# Mutations in a nanobody designed against KhpA

The target is the bacterial RNA-binding protein KhpA.

Target sequence: MFKELVEQIAKAIADHPDKVQVTEVVGERTCVLELRVAPEDLGKIIGRQGRTARAIRTILSAAATKQGKRAVLEILE

Starting nanobody (the binder), numbered sequentially rather than by an antibody scheme: EVQLLESGGGLVQPGGSLRLSCAASGRTFDIYAMGWFRQAPGKGREFVATISVIRGGTYYGDSVKGRFTISRDNSKNTAYLQMNSLRAEDTAVYYCAASEISIIGLYNEEYYDYWGQGTQVTVSS

Predicted complex (target, then binder):
């Protein structure tokens, strides 16, 4: 659920959508979404001053709140 | 939202050690990436170290790599900076910072959402 959400957003932004990988690490009340992208796509995913990454986190957080959970976005290369 | 309070700063001789603590109050410490920055007089704020949310991955500035160690204890809502082999150039106000995003190379201060007031570290003979 959260994995697919982050995955679709990242693939829409990335020049190399085939290298987008999302891993969901589920805790009791917290989910961590690990987003890996091609190194050349990091800038697009993060955005200037982190604005794009924060937007993704905001959407993820809203979806998680609906399910009574908290979600954390980790972006890796 | 989280409030951060640094402690453990002080005066130390070159070659000495200090351990800084960053106590977090408010909700759920375990969702924040934690970082340390420092600012020497007349200089901009410099990245020191960051530790990721769950897996504990750490990243250090080149000037402190091998001498400083960042850690966290989620049960105590506290992040730590162990500073060894201190030098005069380590003299600065040290700031703890927290981010709701964990990004590879979280060295840019604009990625951090919450900041402490700072603790002075002075390395002097």
């Amino acid at each position: 659920m959260f994995k697919e959400l982050v995955e679709q957003i990242a693939k829409a932004i990335a020049d190399h959508p085939d290298k987008v990988q999302v891993t969901e690490v589920v805790g009791e009340r917290t989910c961590v979404l690990e987003l890996r992208v091609a190194p050349e796509d990091l800038g697009k995913i993060i955005g200037r001053q982190g604005r794009t990454a924060r937007a993704i986190r905001t959407i993820l957080s809203a979806a998680a709140t609906k399910q009574g959970k908290r979600a954390v976005l980790e972006i890796l290369e | 939202e989280v409030q951060l309070l640094e402690s453990g700063g002080g005066l130390v001789q070159p070659g000495g050690s200090l351990r800084l603590s960053c106590a977090a109050s408010g909700r759920t410490f375990d969702i924040y990436a934690m970082g340390w920055f420092r600012q020497a007089p007349g200089k901009g704020r410099e990245f020191v170290a960051t530790i990721s949310v769950i897996r504990g991955g750490t990243y250090y500035g080149d000037s402190v790599k091998g001498r400083f160690t960042i850690s966290r204890d989620n049960s105590k809502n506290t992040a730590y900076l162990q500073m060894n082999s201190l030098r005069a150039e380590d003299t600065a106000v040290y700031y703890c910072a927290a981010s709701e995003i964990s990004i590879i190379g979280l060295y840019n201060e604009e990625y951090y959402d919450y900041w402490g007031q700072g603790t002075q570290v002075t390395v002097s003979s």

All structures and effects on binding are computational predictions, not measurements.

## R55I and I101L

With R55I and I101L, predicted binding stays put. In CDR2, I55 trades a salt bridge with target E34 for packing against V32 and E34. In CDR3, L101 keeps touching target A53 and R54 but loses R57. A backbone hydrogen bond from binder S102 to target L73 also disappears. The new packing may offset these losses, and the starting design remains the best design so far.

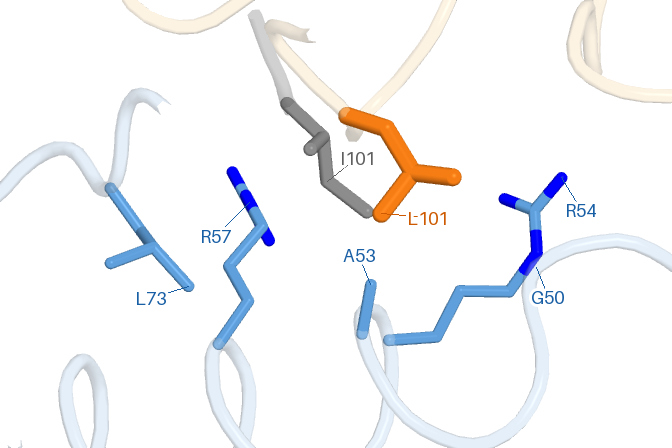
I101L near target A53, R54 and R57, with the old side chain gray, the new one orange and target residues blue. Throughout, dashed lines are the polar contacts of just the one model drawn; the discussion ignores those that don't recur across predictions.

## I31L

In the presence of I31L, modelled binding appears unaffected. This CDR1 residue rests against target V72, and leucine additionally reaches T30 and R70. The wider contact brings no evident benefit, and I31 stays.

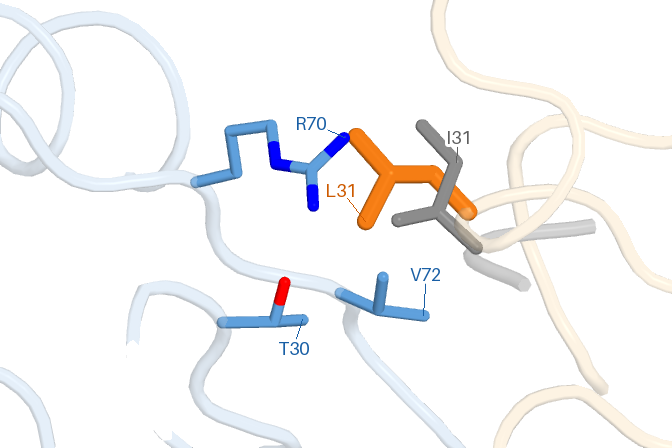
I31L with target T30, R70 and V72.

## I103V

When I103V is tried, binding holds steady, per the model. Valine is one carbon smaller but meets the same hydrophobic target residues, I46 and I75, which probably explains the tolerance. This CDR3 mutation is not kept.

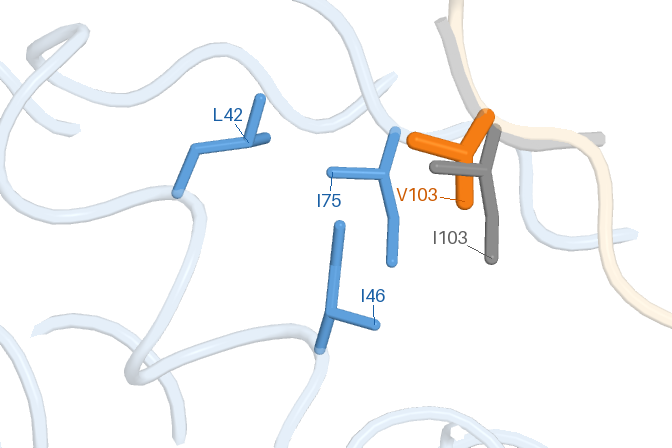
I103V with target L42, I46 and I75.

## S102D and Y111W

S102D and Y111W render the binder less potent in predicted binding. Originally, binder S102 pairs its backbone with target L73 and I75, while Y111 lies against I46, Q49 and G50. The mutant cannot be placed reliably, so its contacts are unknown. Aspartate might be repelled by target E74, or tryptophan might be too bulky. Both are discarded.

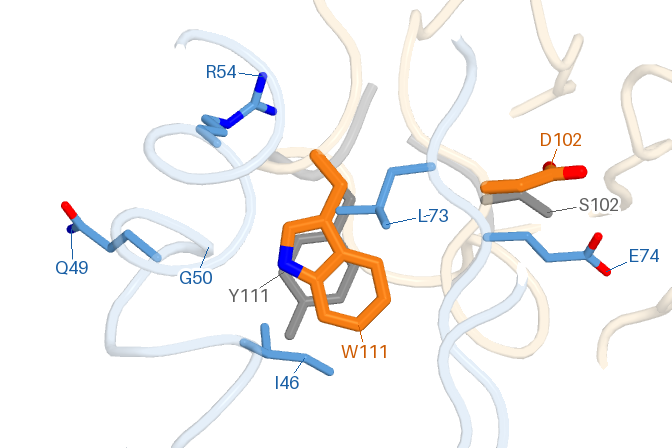
Y111W and S102D with target I46, Q49, G50, L73 and E74.

## D30S and I31L

D30S with I31L probably leaves predicted affinity unchanged. Binder position 30 has no stable target contact as either aspartate or serine, and L31 adds target T30 to its V72 contact. The result matches I31L alone, and neither is kept.

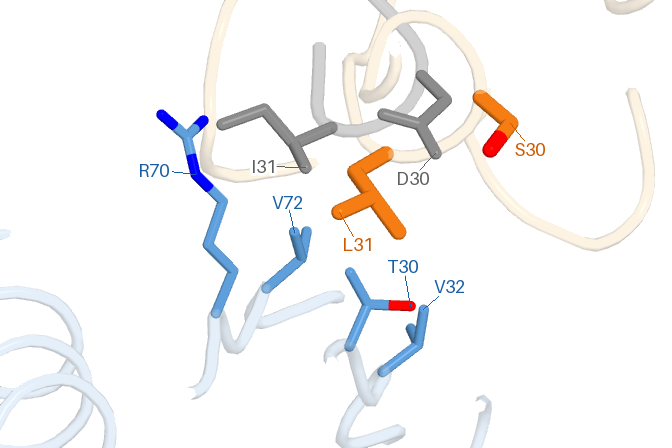
I31L and D30S with target T30, V32, R70 and V72.

## I101W and S102N

The main point about I101W with S102N is that the pair weakens the predicted interaction. Binder I101 sits against target A53, R54 and R57, next to the backbone pairing at S102. The mutant's docking is too uncertain to interpret. Tryptophan may crowd this site, but asparagine could also be responsible, and both are dropped.

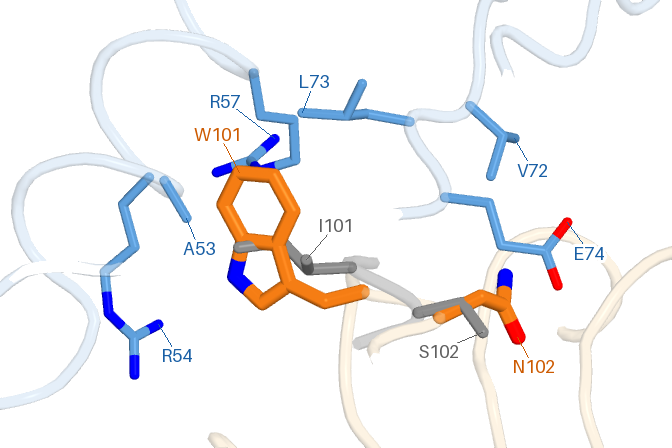
I101W and S102N with target A53, R54, R57, L73 and E74.

## T28D and D113E

With T28D and D113E, computed binding stays level. In CDR1, D28 forms a salt bridge with target R70, where threonine had no lasting contact. In CDR3, the longer E113 keeps the bridge to target R54 but loses that to R57. Gain and loss may cancel, and the starting design stands.

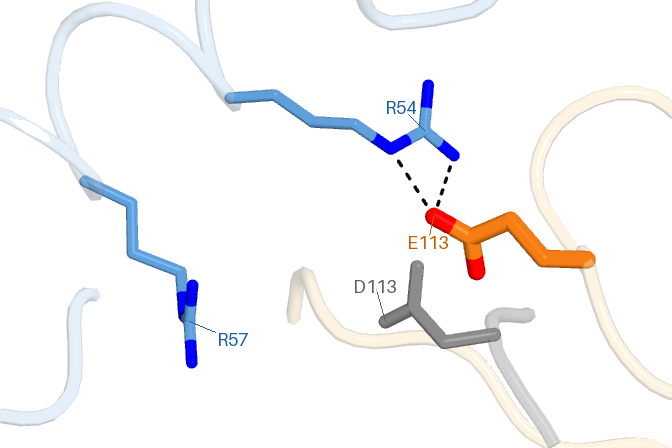
D113E with target R54 and R57.

## E100Y

In the presence of E100Y, predicted binding appears unchanged. Tyrosine gives up this CDR3 position's salt bridge to target R57, but still leans on that residue and hydrogen-bonds to target S61. The charge thus seems replaceable, though E100 stays.

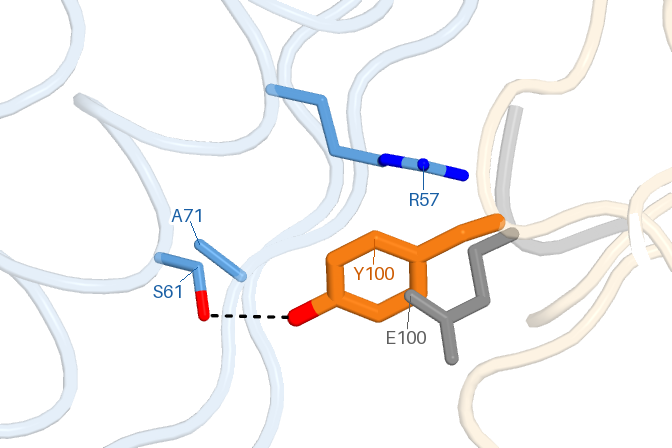
E100Y with target R57, S61 and A71.

## I54L and G57R

When I54L and G57R are tried, binding rises, per the model. In CDR2, L54 preserves the contact with target V32. Binder R57, replacing a glycine with no consistent contact, forms a salt bridge with target E34 and touches L76, despite the like charge of target R36 nearby. Binder T28, D30 and R55 also gain contacts with target R70, T30 and V25, respectively. The arginine is a plausible cause, but is not tested alone. This mutant becomes the best design so far.

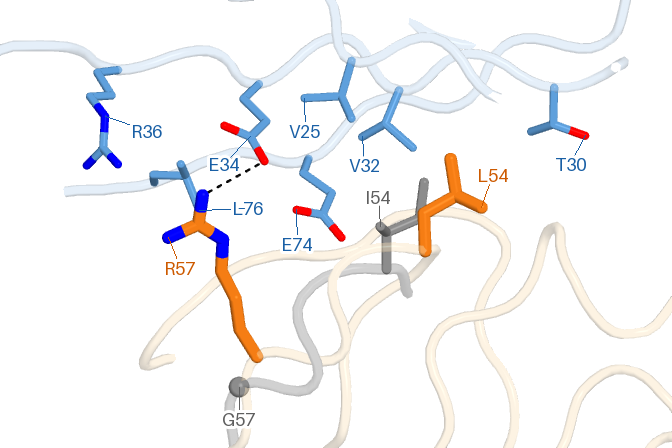
I54L and G57R with target V32, E34, R36 and L76.

## Y111I

Y111I renders the binder neither more nor less potent in predicted binding. Isoleucine loses the ring's packing against target I46, Q49 and G50, and shows only a backbone hydrogen bond to target R54. That packing appears dispensable here, although Y111 is retained.

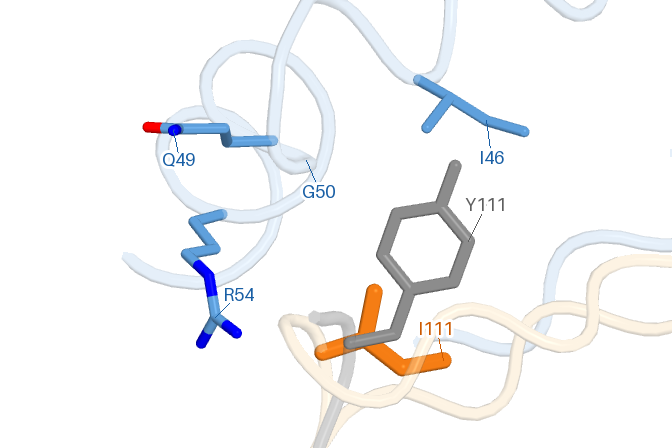
Y111I with target I46, Q49, G50 and R54.

## T28E and L54H

T28E with L54H likely makes no difference to modelled affinity. E28 still touches target R70 but loses threonine's hydrogen bond. H54 stays against target V32 and adds a backbone hydrogen bond to E74, which also gains a salt bridge from binder R57. The loss of binder D30's bond to target T30 and binder R55's contact with V25 may balance this. Neither mutation is kept.

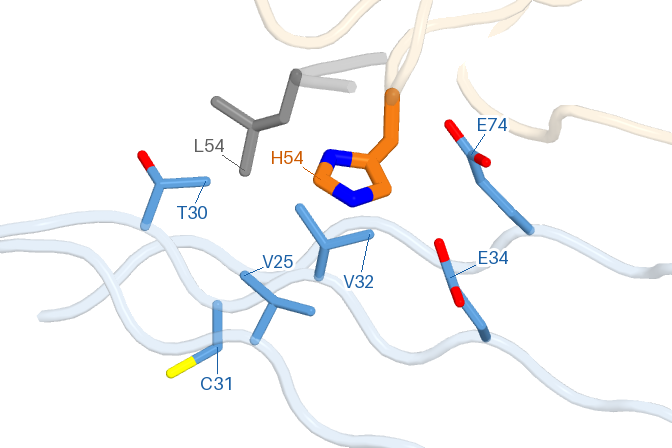
L54H with target V25, V32, E34 and E74.

## S102Y and L106K

The main point about S102Y with L106K is that the pair greatly strengthens the predicted interaction. Y102 extends over target L76 as well as E74, keeping the backbone bond to I75 but not L73. K106 reaches target I46, whereas leucine made no steady contact. Binder I101 and I103 gain packing against target L73 and I75, while Y111 leaves I46. Better coverage of this largely nonpolar strand may explain the gain. Both mutations enter the best design so far.

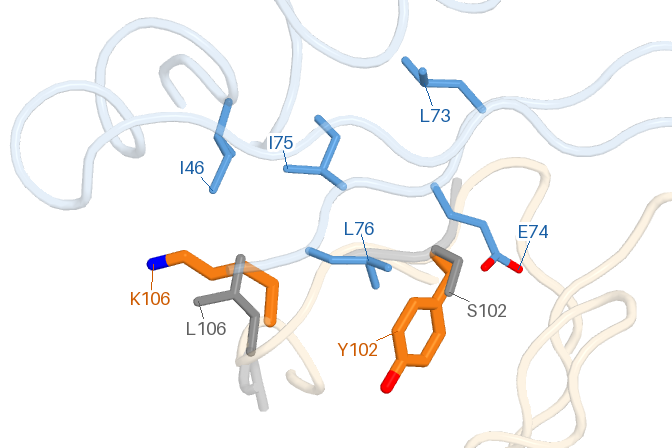
S102Y and L106K with target I46, E74, I75 and L76.

## I31L and I103V

With I31L and I103V, predicted binding goes down. L31 adds target T30 to its R70 and V72 contacts, and V103 still meets target I46 and I75, so the contacts do not explain the decline. Each was neutral in the starting design, suggesting that tolerance depends on the combination or the background. Both are dropped.

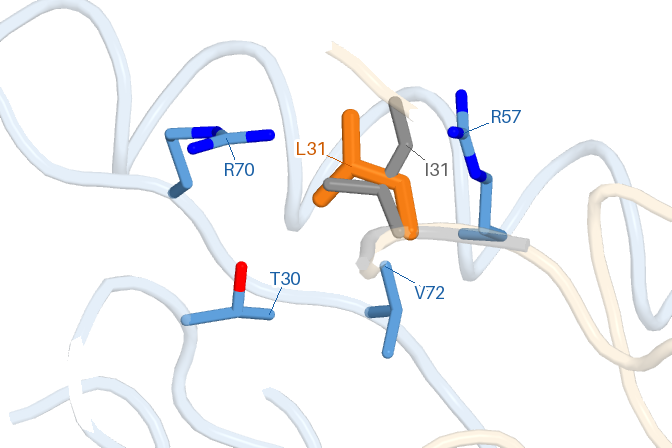
I31L with target T30, R70 and V72.

## Y102S

In the presence of Y102S, modelled binding appears sharply diminished. Serine regains the backbone bond to target L73 and hydrogen-bonds to E74, but no longer covers L76, and binder I101 loses its packing against target L73. Because K106 remains, this reversion isolates tyrosine as a major contributor. Its broad ring apparently outweighs serine's hydrogen bonds, and Y102 stays.

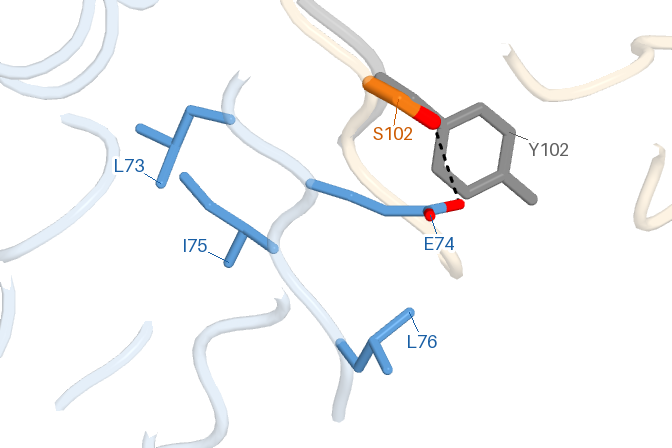
Y102S with target L73, E74, I75 and L76.

## I31M

When I31M is tried, binding rises, per the model. Methionine touches the same target residues as isoleucine, R70 and V72, so the contacts offer no clear reason. Its flexible, unbranched side chain may fit more closely than isoleucine or leucine. M31 joins the best design so far.

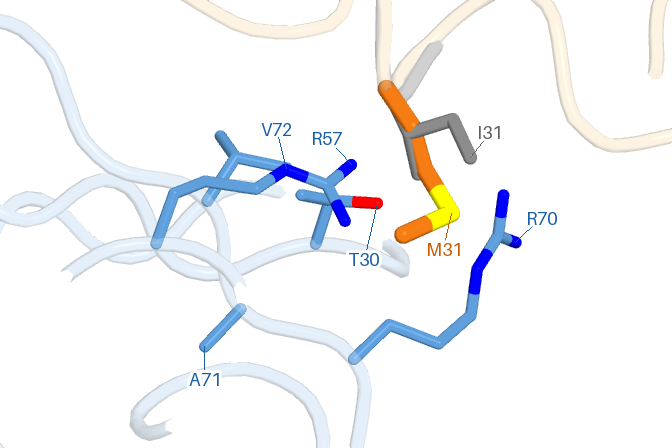
I31M with target T30, R70, A71 and V72.

## R55F and Y102L

R55F and Y102L render the binder far less potent in predicted binding. F55 still touches target V25 but cannot form the E34 salt bridge. L102 keeps its contacts with target E74 and I75 but, like serine, misses L76. Binder R27, D30 and V53 also lose contacts. Removing the tyrosine is a likely cause, though F55 may contribute, and both mutations are rejected.

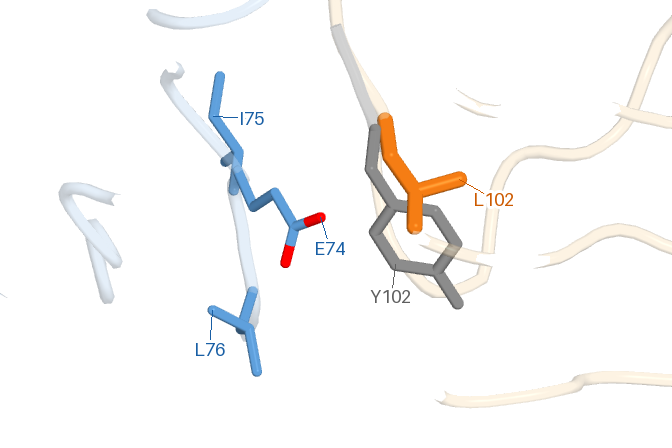
Y102L with target E74, I75 and L76.

## L54Y

L54Y points to a large loss of predicted affinity. Tyrosine keeps leucine's contacts with target V25 and V32, loses G27 and adds a backbone hydrogen bond to E74. Neighbouring binder V53 and R55 lose their contacts with target V32 and V25, and binder R27 loses its bond to R70. Histidine was tolerated in an earlier mutant, so the larger ring may be displacing the loop. L54 stays.

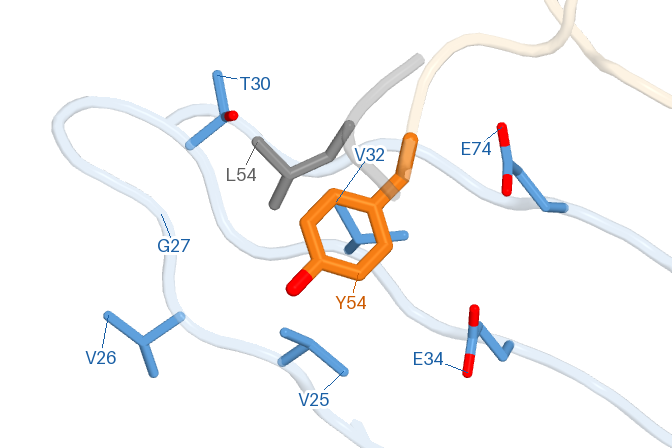
L54Y with target V25, G27, V32 and E74.

## Final design and what KhpA wants from a binder

The best design overall carries I31M, I54L, G57R, S102Y and L106K. It has a confidently modelled interface and is predicted to bind far better than the start.

Final sequence: EVQLLESGGGLVQPGGSLRLSCAASGRTFDMYAMGWFRQAPGKGREFVATISVLRGRTYYGDSVKGRFTISRDNSKNTAYLQMNSLRAEDTAVYYCAASEIYIIGKYNEEYYDYWGQGTQVTVSS

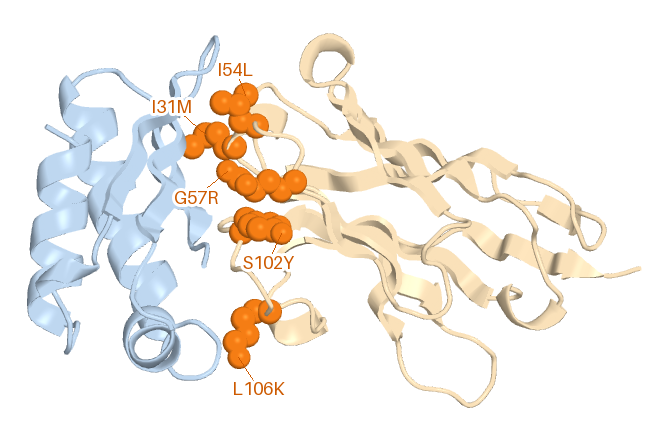
The final complex, with the target pale blue, the binder pale orange and the mutated side chains as orange spheres.

The predictions favor a CDR3 that runs along the target strand at L73–I75, with the backbones of binder positions 102 and 104 bonded to target I75. Tyrosine at 102, covering target E74 and L76, is the best-supported choice. It is flanked by isoleucines: I101 against target A53, R54, L73 and I75, I103 against I46, and I104 against L76.

Elsewhere, the predictions favor methionine at binder position 31 against target R70 and V72, and a moderately sized side chain such as leucine at 54 against V25 and V32. Binder R55 and R57 pair with target E34, and binder D113 with target R54. The separate contributions of these charges and of K106 are unresolved, while positions 100 and 111 each tolerate a substitution.

The clearest things to avoid are serine in place of Y102 and tyrosine at 54. The pairs S102D/Y111W, I101W/S102N, R55F/Y102L and I31L/I103V are also predicted to weaken binding, although no single mutation in them can be blamed with certainty.